Engineer: The target is human histone acetyltransferase HTATIP.

Target sequence: GSSGSSGGEIIEGCRLPVLRRNQDNEDEWPLAEILSVKDISGRKLFYVHYIDFNRRLDEWVTHERLDLKKIQFPKKEAKTPSGPSSG

Starting minibinder: PSAANERRARPIIRELGIDPEEFPELVELVMDTVRIHARRVDEEEARRGGGGDPAAAEREFHRWILRMLRPLIEELKPMLRAQRAARRRLQQQ

Predicted complex (target, then binder):
Amino acid sequence: GSSGSSGGEIIEGCRLPVLRRNQDNEDEWPLAEILSVKDISGRKLFYVHYIDFNRRLDEWVTHERLDLKKIQFPKKEAKTPSGPSSG
Amino acid sequence: PSAANERRARPIIRELGIDPEEFPELVELVMDTVRIHARRVDEEEARRGGGGDPAAAEREFHRWILRMLRPLIEELKPMLRAQRAARRRLQQQ
Repeated sequence: GSSGSSGGEIIEGCRLPVLRRNQDNEDEWPLAEILSVKDISGRKLFYVHYIDFNRRLDEWVTHERLDLKKIQFPKKEAKTPSGPSSG
Repeated sequence: PSAANERRARPIIRELGIDPEEFPELVELVMDTVRIHARRVDEEEARRGGGGDPAAAEREFHRWILRMLRPLIEELKPMLRAQRAARRRLQQQ
């Protein structure tokens, strides 16, 4: 059933709105995909790709920029999710 | 990691002012970023069949990585320096 939620961990493949500032200095929340998760001495960082944006805009963000209420988890698949991002 | 990614990361580490002895964690962040971003750019070039100017693409790669990482690195340095200072005080006890 739908009770299989994984406890809300942010993992590679998740999609969610991410706060960014656009060219007009206005805040926007484009949908992005998590490509990598890293911890630097207790600081969690998320490498994100903004869906439909140029890949040159990919960046590391912290949890404050993530709209976790709208997180979309990756579809169920037979492959392992343990690798680094692969295109 | 590939030798090409290490070669790409070295000038970025230098331009960001990262002393590898003081900030090994930031060196690792740059290396990871280069690996992830280079793979995505290389995949895009393969999809188009190549044929771009490699030197210009490399300079664009370099500039984008610097622009993305510089504010993050400047935020992380004081945090890491504080942690190192705290460790140094404990070691002198």

Analyst: All structures and effects here are computed, not measured by experiment.

Engineer: Would swapping the starting binder for p.Glu28Asp + p.Asp32Lys + p.Leu69Ala + p.Met79Phe improve our hit?

Analyst: No, it's predicted to be a lateral change. Binder Asp32 forms a salt bridge with target Lys38. Lys32 gives that up but still lies against the target's Lys38, reaches its Trp60 and hydrogen-bonds to its Ser36, which may compensate. The starting design remains the parent sequence.

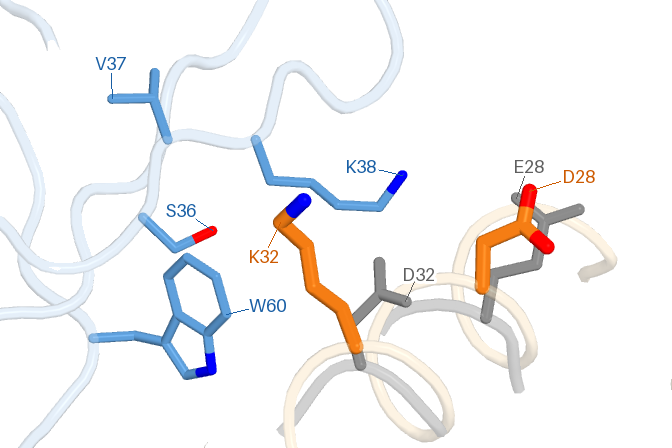
Binder p.Asp32Lys and p.Glu28Asp near target Ser36, Lys38 and Trp60, with old side chains gray, new ones orange and target residues blue. Here and below, any dashes link polar atoms that lie close in one sampled model; the text goes by what most predictions agree on, which may be fewer bonds.

Engineer: Does p.Leu29Val + p.Thr33Ser + p.Arg39Pro + p.Glu75Met hold on to the target more tightly?

Analyst: Seemingly not; its predicted grip loosens. Binder Leu29 nestles among target Lys38, Ile40, Leu45 and Trp60, whereas the shorter valine reaches only Ile40. The salt bridges to target Arg43 and Lys38 also disappear, and proline may strain the binder's second helix. Any of these could contribute.

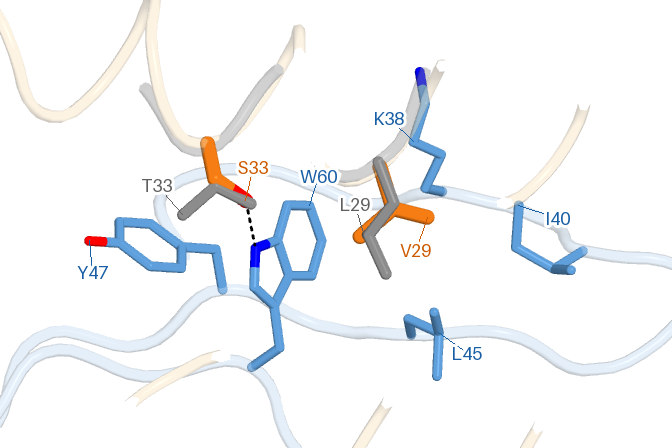
Binder p.Leu29Val and p.Thr33Ser with target Lys38, Ile40, Leu45 and Trp60.

Engineer: Is binding diminished in the p.Leu80Met candidate?

Analyst: No, it is predicted to be undiminished. Leu80, in the binder's third helix, only grazes target Ser41. Methionine reaches target Ile40, but binder Leu29 loses its contact there, so one hydrophobic contact seems simply to replace another. The parent sequence stays.

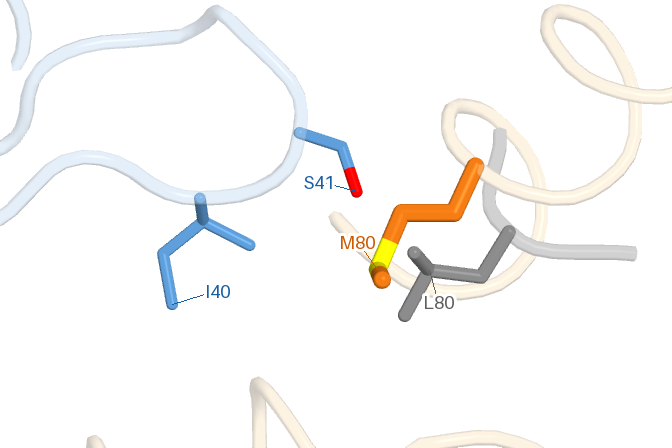
Binder p.Leu80Met beside target Ile40 and Ser41.

Engineer: Characterise the effect of p.Ile36Val + p.Arg40Gln + p.Leu72Phe + p.Leu76Lys.

Analyst: Unfavourable: predicted binding suffers. Binder Arg40 hydrogen-bonds to target His49 and pairs with target Asp58, and glutamine does neither. In the binder's third helix, Phe72 loses leucine's contact with target Trp60, while positions 75, 76 and 79 all let go of target Arg43. With losses on both helices, no single substitution takes the blame.

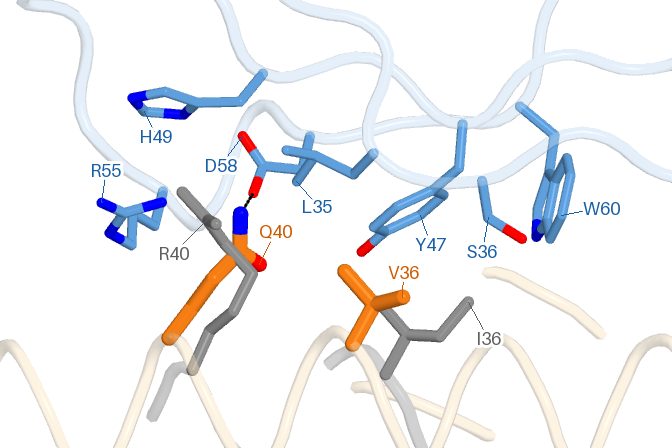
Binder p.Arg40Gln and p.Ile36Val with target Leu35, Tyr47, His49, Arg55 and Asp58.

Engineer: Estimate whether p.Leu29Asp improves, impairs or maintains binding.

Analyst: It likely impairs it severely, and the prediction finds no reliable bound arrangement. Binder Leu29 covers a largely hydrophobic patch formed by target Ile40, Leu45, Trp60 and Lys38. Aspartate would put a short, charged side chain there, which is probably costly to bury.

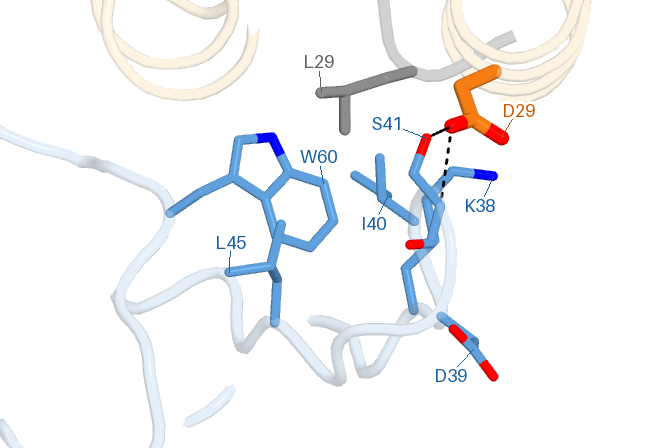
Binder p.Leu29Asp with target Lys38, Ile40, Leu45 and Trp60.

Engineer: Would swapping the parent sequence for p.Glu25Val + p.Arg39Leu + p.Met68His + p.Gln83Asn improve our hit?

Analyst: No, a predicted setback. Met68, in the binder's third helix, rests against target Glu59, while histidine finds no lasting partner. Binder Val25 picks up target Ile40 and Asn83 hydrogen-bonds to target Ser41, but binder Leu29 slips off target Lys38. Binder position 39 stays clear of the target. The lost packing may outweigh the gains.

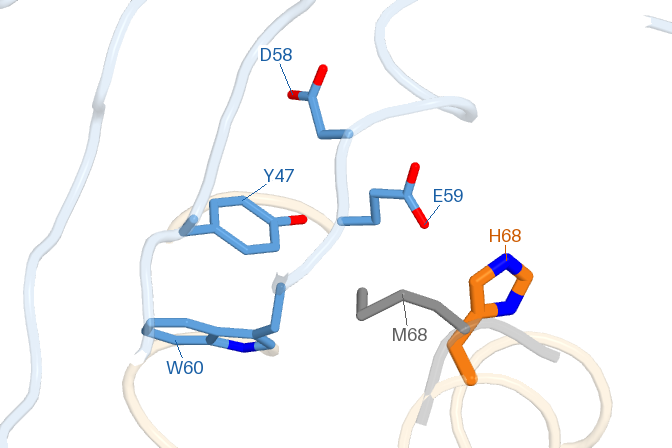
Binder p.Met68His with target Tyr47, Asp58, Glu59 and Trp60.

Engineer: Does the p.His37Gln candidate hold on to the target more tightly?

Analyst: Seemingly yes; its predicted grip tightens. His37, in the binder's second helix, hydrogen-bonds to target Tyr47. Glutamine keeps that bond, rests against the tyrosine and adds a hydrogen bond to target Asp58, plausibly because its flexible side chain positions an amide between both partners. Binder Thr33, Ile36 and Trp64 also gain contacts. This candidate becomes the parent sequence.

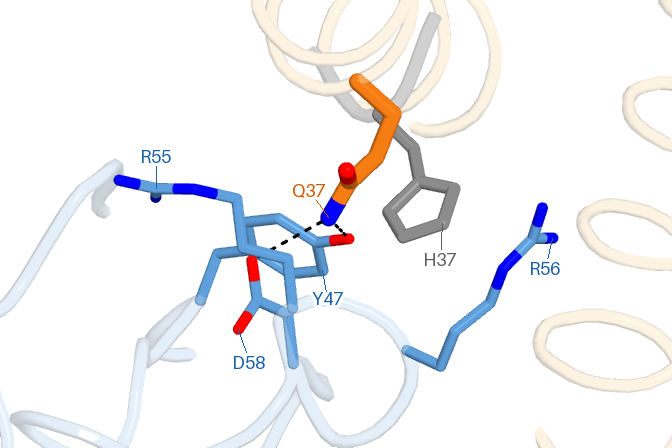
Binder p.His37Gln with target Tyr47, Arg55, Arg56 and Asp58.

Engineer: Is binding diminished with p.Leu26Phe + p.Glu60Ser + p.Met68Ile + p.Leu72Phe?

Analyst: Yes, diminished in the prediction. Binder Ile68 and Phe72 keep their predecessors' partners, and Phe26 settles against target Ile40. However, serine cannot replace binder Glu60's salt bridge with target Arg56, which now has the binder's positive Arg67 nearby. Binder Glu75 also loses its bridge to target Arg43, so poorer charge pairing is a plausible cause.

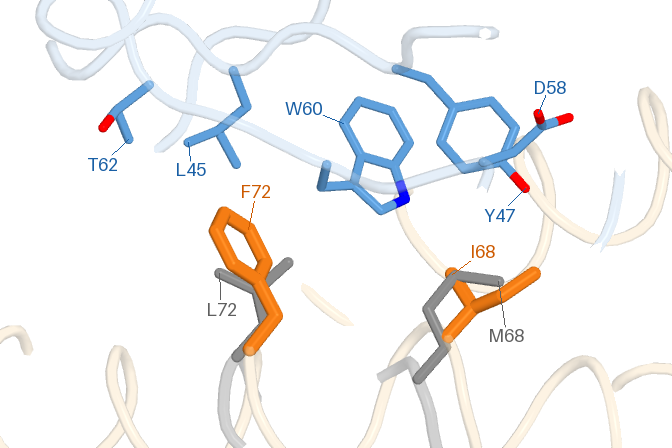
Binder p.Met68Ile and p.Leu72Phe with target Leu45, Tyr47 and Trp60.

Engineer: Characterise the effect of p.Glu28Asp on its own.

Analyst: Neutral: predicted binding is essentially unaltered. Glu28, in the binder's second helix, only brushes target Lys38, and aspartate does the same. Shortening the side chain while keeping its charge appears to matter little in this setting, and the substitution is not carried forward.

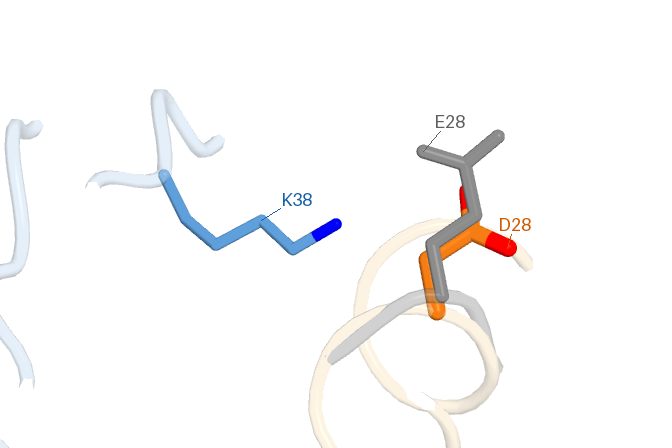
Binder p.Glu28Asp beside target Lys38.

Engineer: Estimate whether p.Leu29Phe + p.Thr33Leu + p.Ile36Leu + p.Leu80Ile improves, impairs or maintains binding.

Analyst: It likely impairs it greatly, with no dependable complex predicted. In the parent sequence, Leu29, Thr33 and Ile36 line one face of the second helix, and Thr33 hydrogen-bonds to target Trp60. Leucine's side chain cannot make that bond, and extra bulk at positions 29 and 33 may crowd the surface. Being hydrophobic is apparently not enough here.

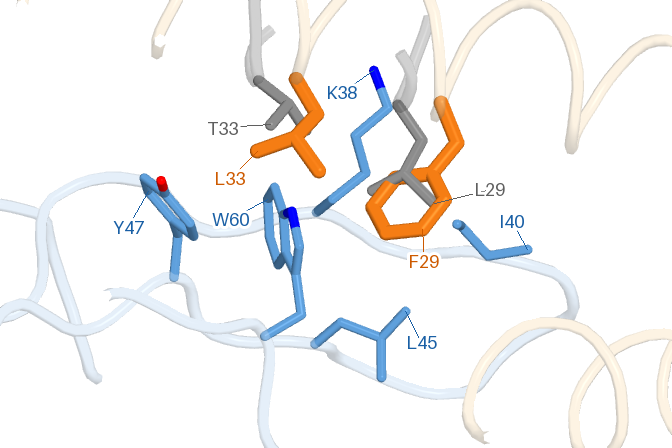
Binder p.Leu29Phe and p.Thr33Leu with target Ile40, Leu45, Tyr47 and Trp60.

Engineer: Would moving to p.Leu26Lys + p.Glu28Gln + p.Arg40Ala + p.Leu72Phe improve our hit?

Analyst: No, it is computed to be a setback. Alanine at binder position 40 still touches target Arg55 and removes a positive charge beside it, which might help. But binder Glu60 and Glu75 lose their salt bridges to target Arg56 and Arg43. The Glu75 bridge has now vanished in each candidate carrying Phe72, suggesting that the ring disturbs the third helix, though it always comes with other substitutions.

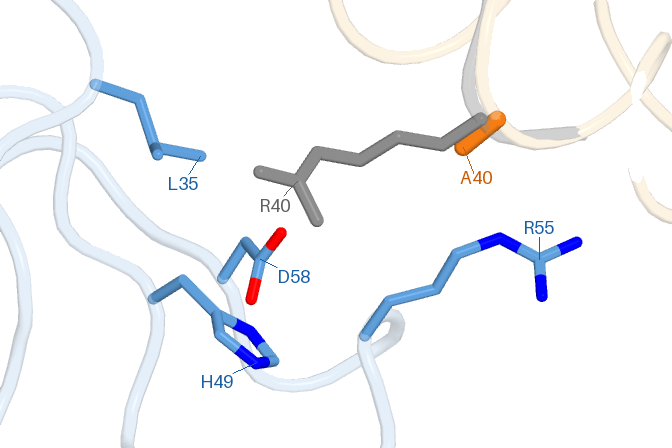
Binder p.Arg40Ala with target Leu35, His49, Arg55 and Asp58.

Engineer: Does p.Ala3Glu + p.Trp64Asn + p.Met79Phe + p.Ala86Leu hold on more tightly?

Analyst: Seemingly yes, according to the prediction. Binder Phe79 keeps methionine's contact with target Arg43 and extends to Ser41. Asn64 gives up most of tryptophan's contact with target Arg55 and Arg56, but binder Arg67 now hydrogen-bonds to the Arg56 backbone and binder Met68 meets target Asp58. Binder Glu3 and Leu86 make no lasting target contact. The credit cannot be divided, and all four substitutions enter the parent sequence.

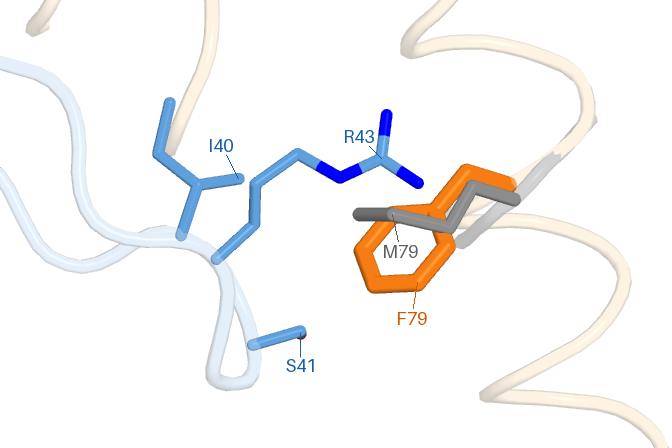
Binder p.Met79Phe with target Ile40, Ser41 and Arg43.

Engineer: Is binding diminished with p.Leu26His + p.Leu29Glu + p.Ile36Tyr + p.Glu75Met?

Analyst: Yes, predicted binding is sharply diminished, and no trustworthy placement emerges. Binder position 29 again brings an acid to the hydrophobic patch, as aspartate did. Tyrosine may also be too large where binder Ile36 meets target Leu35 and Tyr47, and Met75 cannot form a salt bridge with target Arg43.

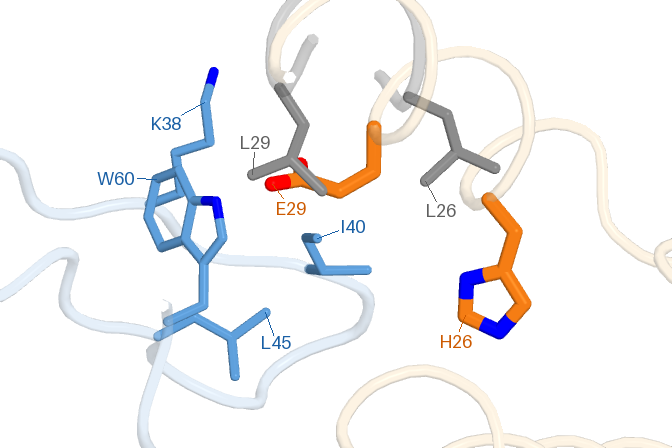
Binder p.Leu29Glu and p.Leu26His with target Lys38, Ile40, Leu45 and Trp60.

Engineer: Characterise the effect of p.Val41Ala.

Analyst: Neutral: modelled binding is about the same. Val41, in the binder's second helix, leans on target Arg55, which alanine scarcely reaches. Binder Arg40 loses contact with target Leu35, and Arg67 its backbone bond to target Arg56. These contacts seem dispensable here, and the parent sequence is unchanged.

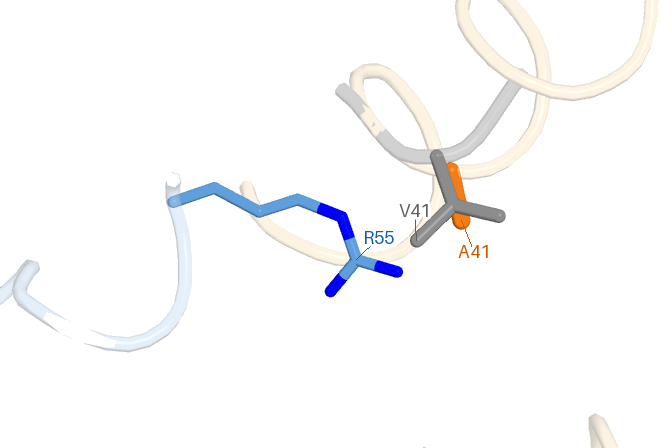
Binder p.Val41Ala beside target Arg55.

Engineer: Estimate whether p.Glu28Phe + p.Thr33Asp + p.Leu69Met + p.Leu76Met improves, impairs or maintains binding.

Analyst: It likely impairs it, by a large predicted margin. Binder Asp33 hydrogen-bonds to target Tyr47 in place of threonine's bond to Trp60, and binder Gln37 loses its bond to target Asp58. Binder Met76 sits more snugly against target Ile40 and Arg43, without rescuing the candidate. A charge at position 33 may unsettle the second helix's contacts, though its effect is not isolated.

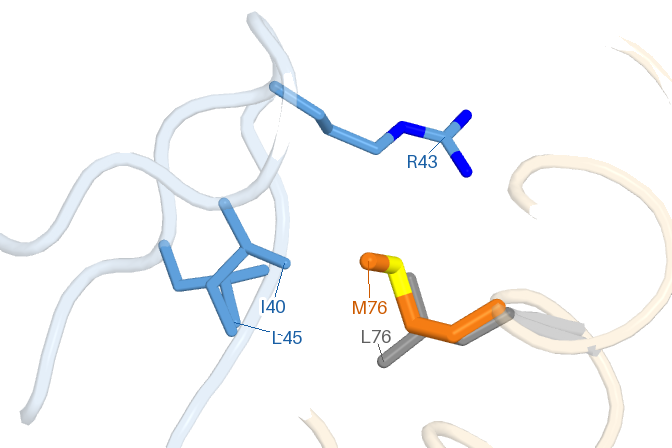
Binder p.Leu76Met with target Ile40, Arg43 and Leu45, the old binder superimposed on the new pose.

Engineer: Would swapping the parent sequence for p.Leu26Tyr + p.Glu44Gln + p.Glu75Ser + p.Leu80Ala improve our hit?

Analyst: No, a major predicted setback. Binder Glu44 and Glu75 pair with target Arg55 and Arg43, and their neutral replacements forfeit both salt bridges. Binder Tyr26 and Glu25 move against target Ile40, but positions 29 and 80 lose it. The missing charges and rearranged packing probably both contribute.

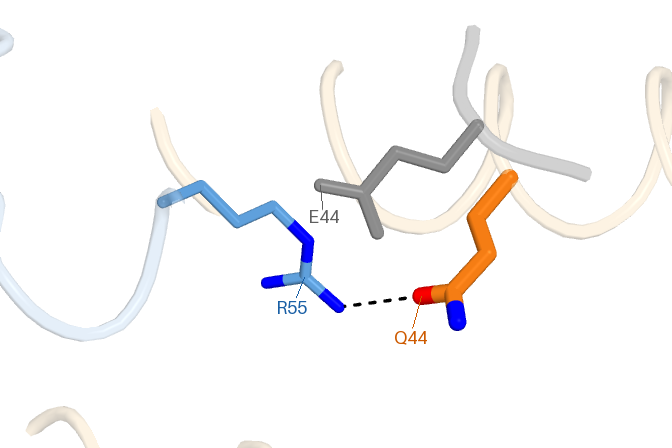
Binder p.Glu44Gln beside target Arg55.

Engineer: Does the p.Phe79Tyr candidate hold on more tightly?

Analyst: Seemingly not; its modelled grip loosens. Tyrosine keeps the binder ring's contacts with target Ser41 and Arg43 and adds a hydrogen bond to the Ser41 backbone. Yet binder Gln83 loses its own bond to that backbone, while binder Arg67 and Met68 lose their links to target Arg56 and Asp58. The hydroxyl may displace more than it adds.

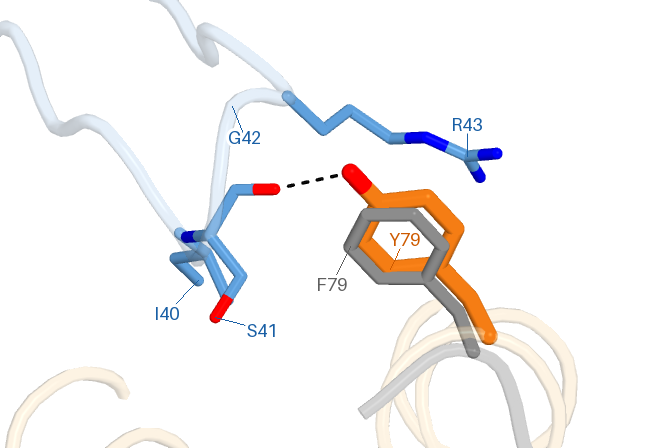
Binder p.Phe79Tyr with target Ile40, Ser41, Gly42 and Arg43.

Engineer: Is binding diminished with p.Glu28Asp + p.Arg40Leu + p.Val41Ala + p.Gln83Glu?

Analyst: No; it is predicted to be enhanced. Binder Leu40 gives up arginine's hydrogen bond to target His49 but still lies against His49 and Arg55, without a competing positive charge. Binder Asp28 now forms a salt bridge with target Lys38, while Glu83 loses the backbone bond to target Ser41. Since p.Glu28Asp and p.Val41Ala are each neutral alone, the gain may come from the other substitutions or from the combination. All four are kept.

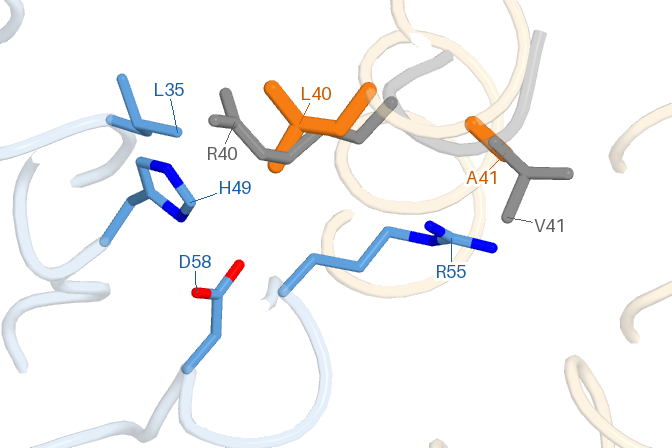
Binder p.Arg40Leu and p.Val41Ala with target Leu35, His49, Arg55 and Asp58.

Engineer: Which design comes out best overall?

Analyst: That last candidate, which is predicted to bind far better than the start, with a confidently modelled interface. It carries p.Ala3Glu + p.Glu28Asp + p.His37Gln + p.Arg40Leu + p.Val41Ala + p.Trp64Asn + p.Met79Phe + p.Gln83Glu + p.Ala86Leu.

Final sequence: PSEANERRARPIIRELGIDPEEFPELVDLVMDTVRIQARLADEEEARRGGGGDPAAAEREFHRNILRMLRPLIEELKPFLRAERALRRRLQQQ

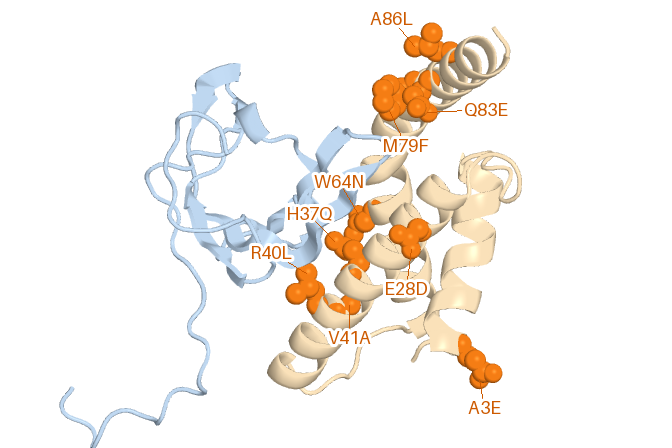
The whole final complex, with the target pale blue, the binder pale orange and side chains that differ from the start as orange spheres.

Engineer: What does this target want from a binder?

Analyst: The predictions favour a closely fitted aliphatic centre: binder Leu29 and Leu72 over target Ile40, Leu45 and Trp60, with binder Ile36 and Met68 around target Tyr47. Beside it they favour neutral hydrogen-bonding groups, Thr33 for target Trp60 and Gln37 for target Tyr47 and Asp58, the latter being the only gain traced to a single substitution.

Around that centre, they favour acids facing the target's basic residues: Asp28 and Asp32 for Lys38, Glu44 for Arg55, and Glu75 for Arg43. Every candidate losing that last bridge fares worse, though always with other changes. The best design also has an uncharged leucine at position 40, and phenylalanine outperforms tyrosine at 79.

The clearest thing to avoid is an acid at binder position 29. On the weaker evidence of combined substitutions, the predictions also disfavour resizing Leu29, adding bulk or charge at 33, and placing phenylalanine at 72.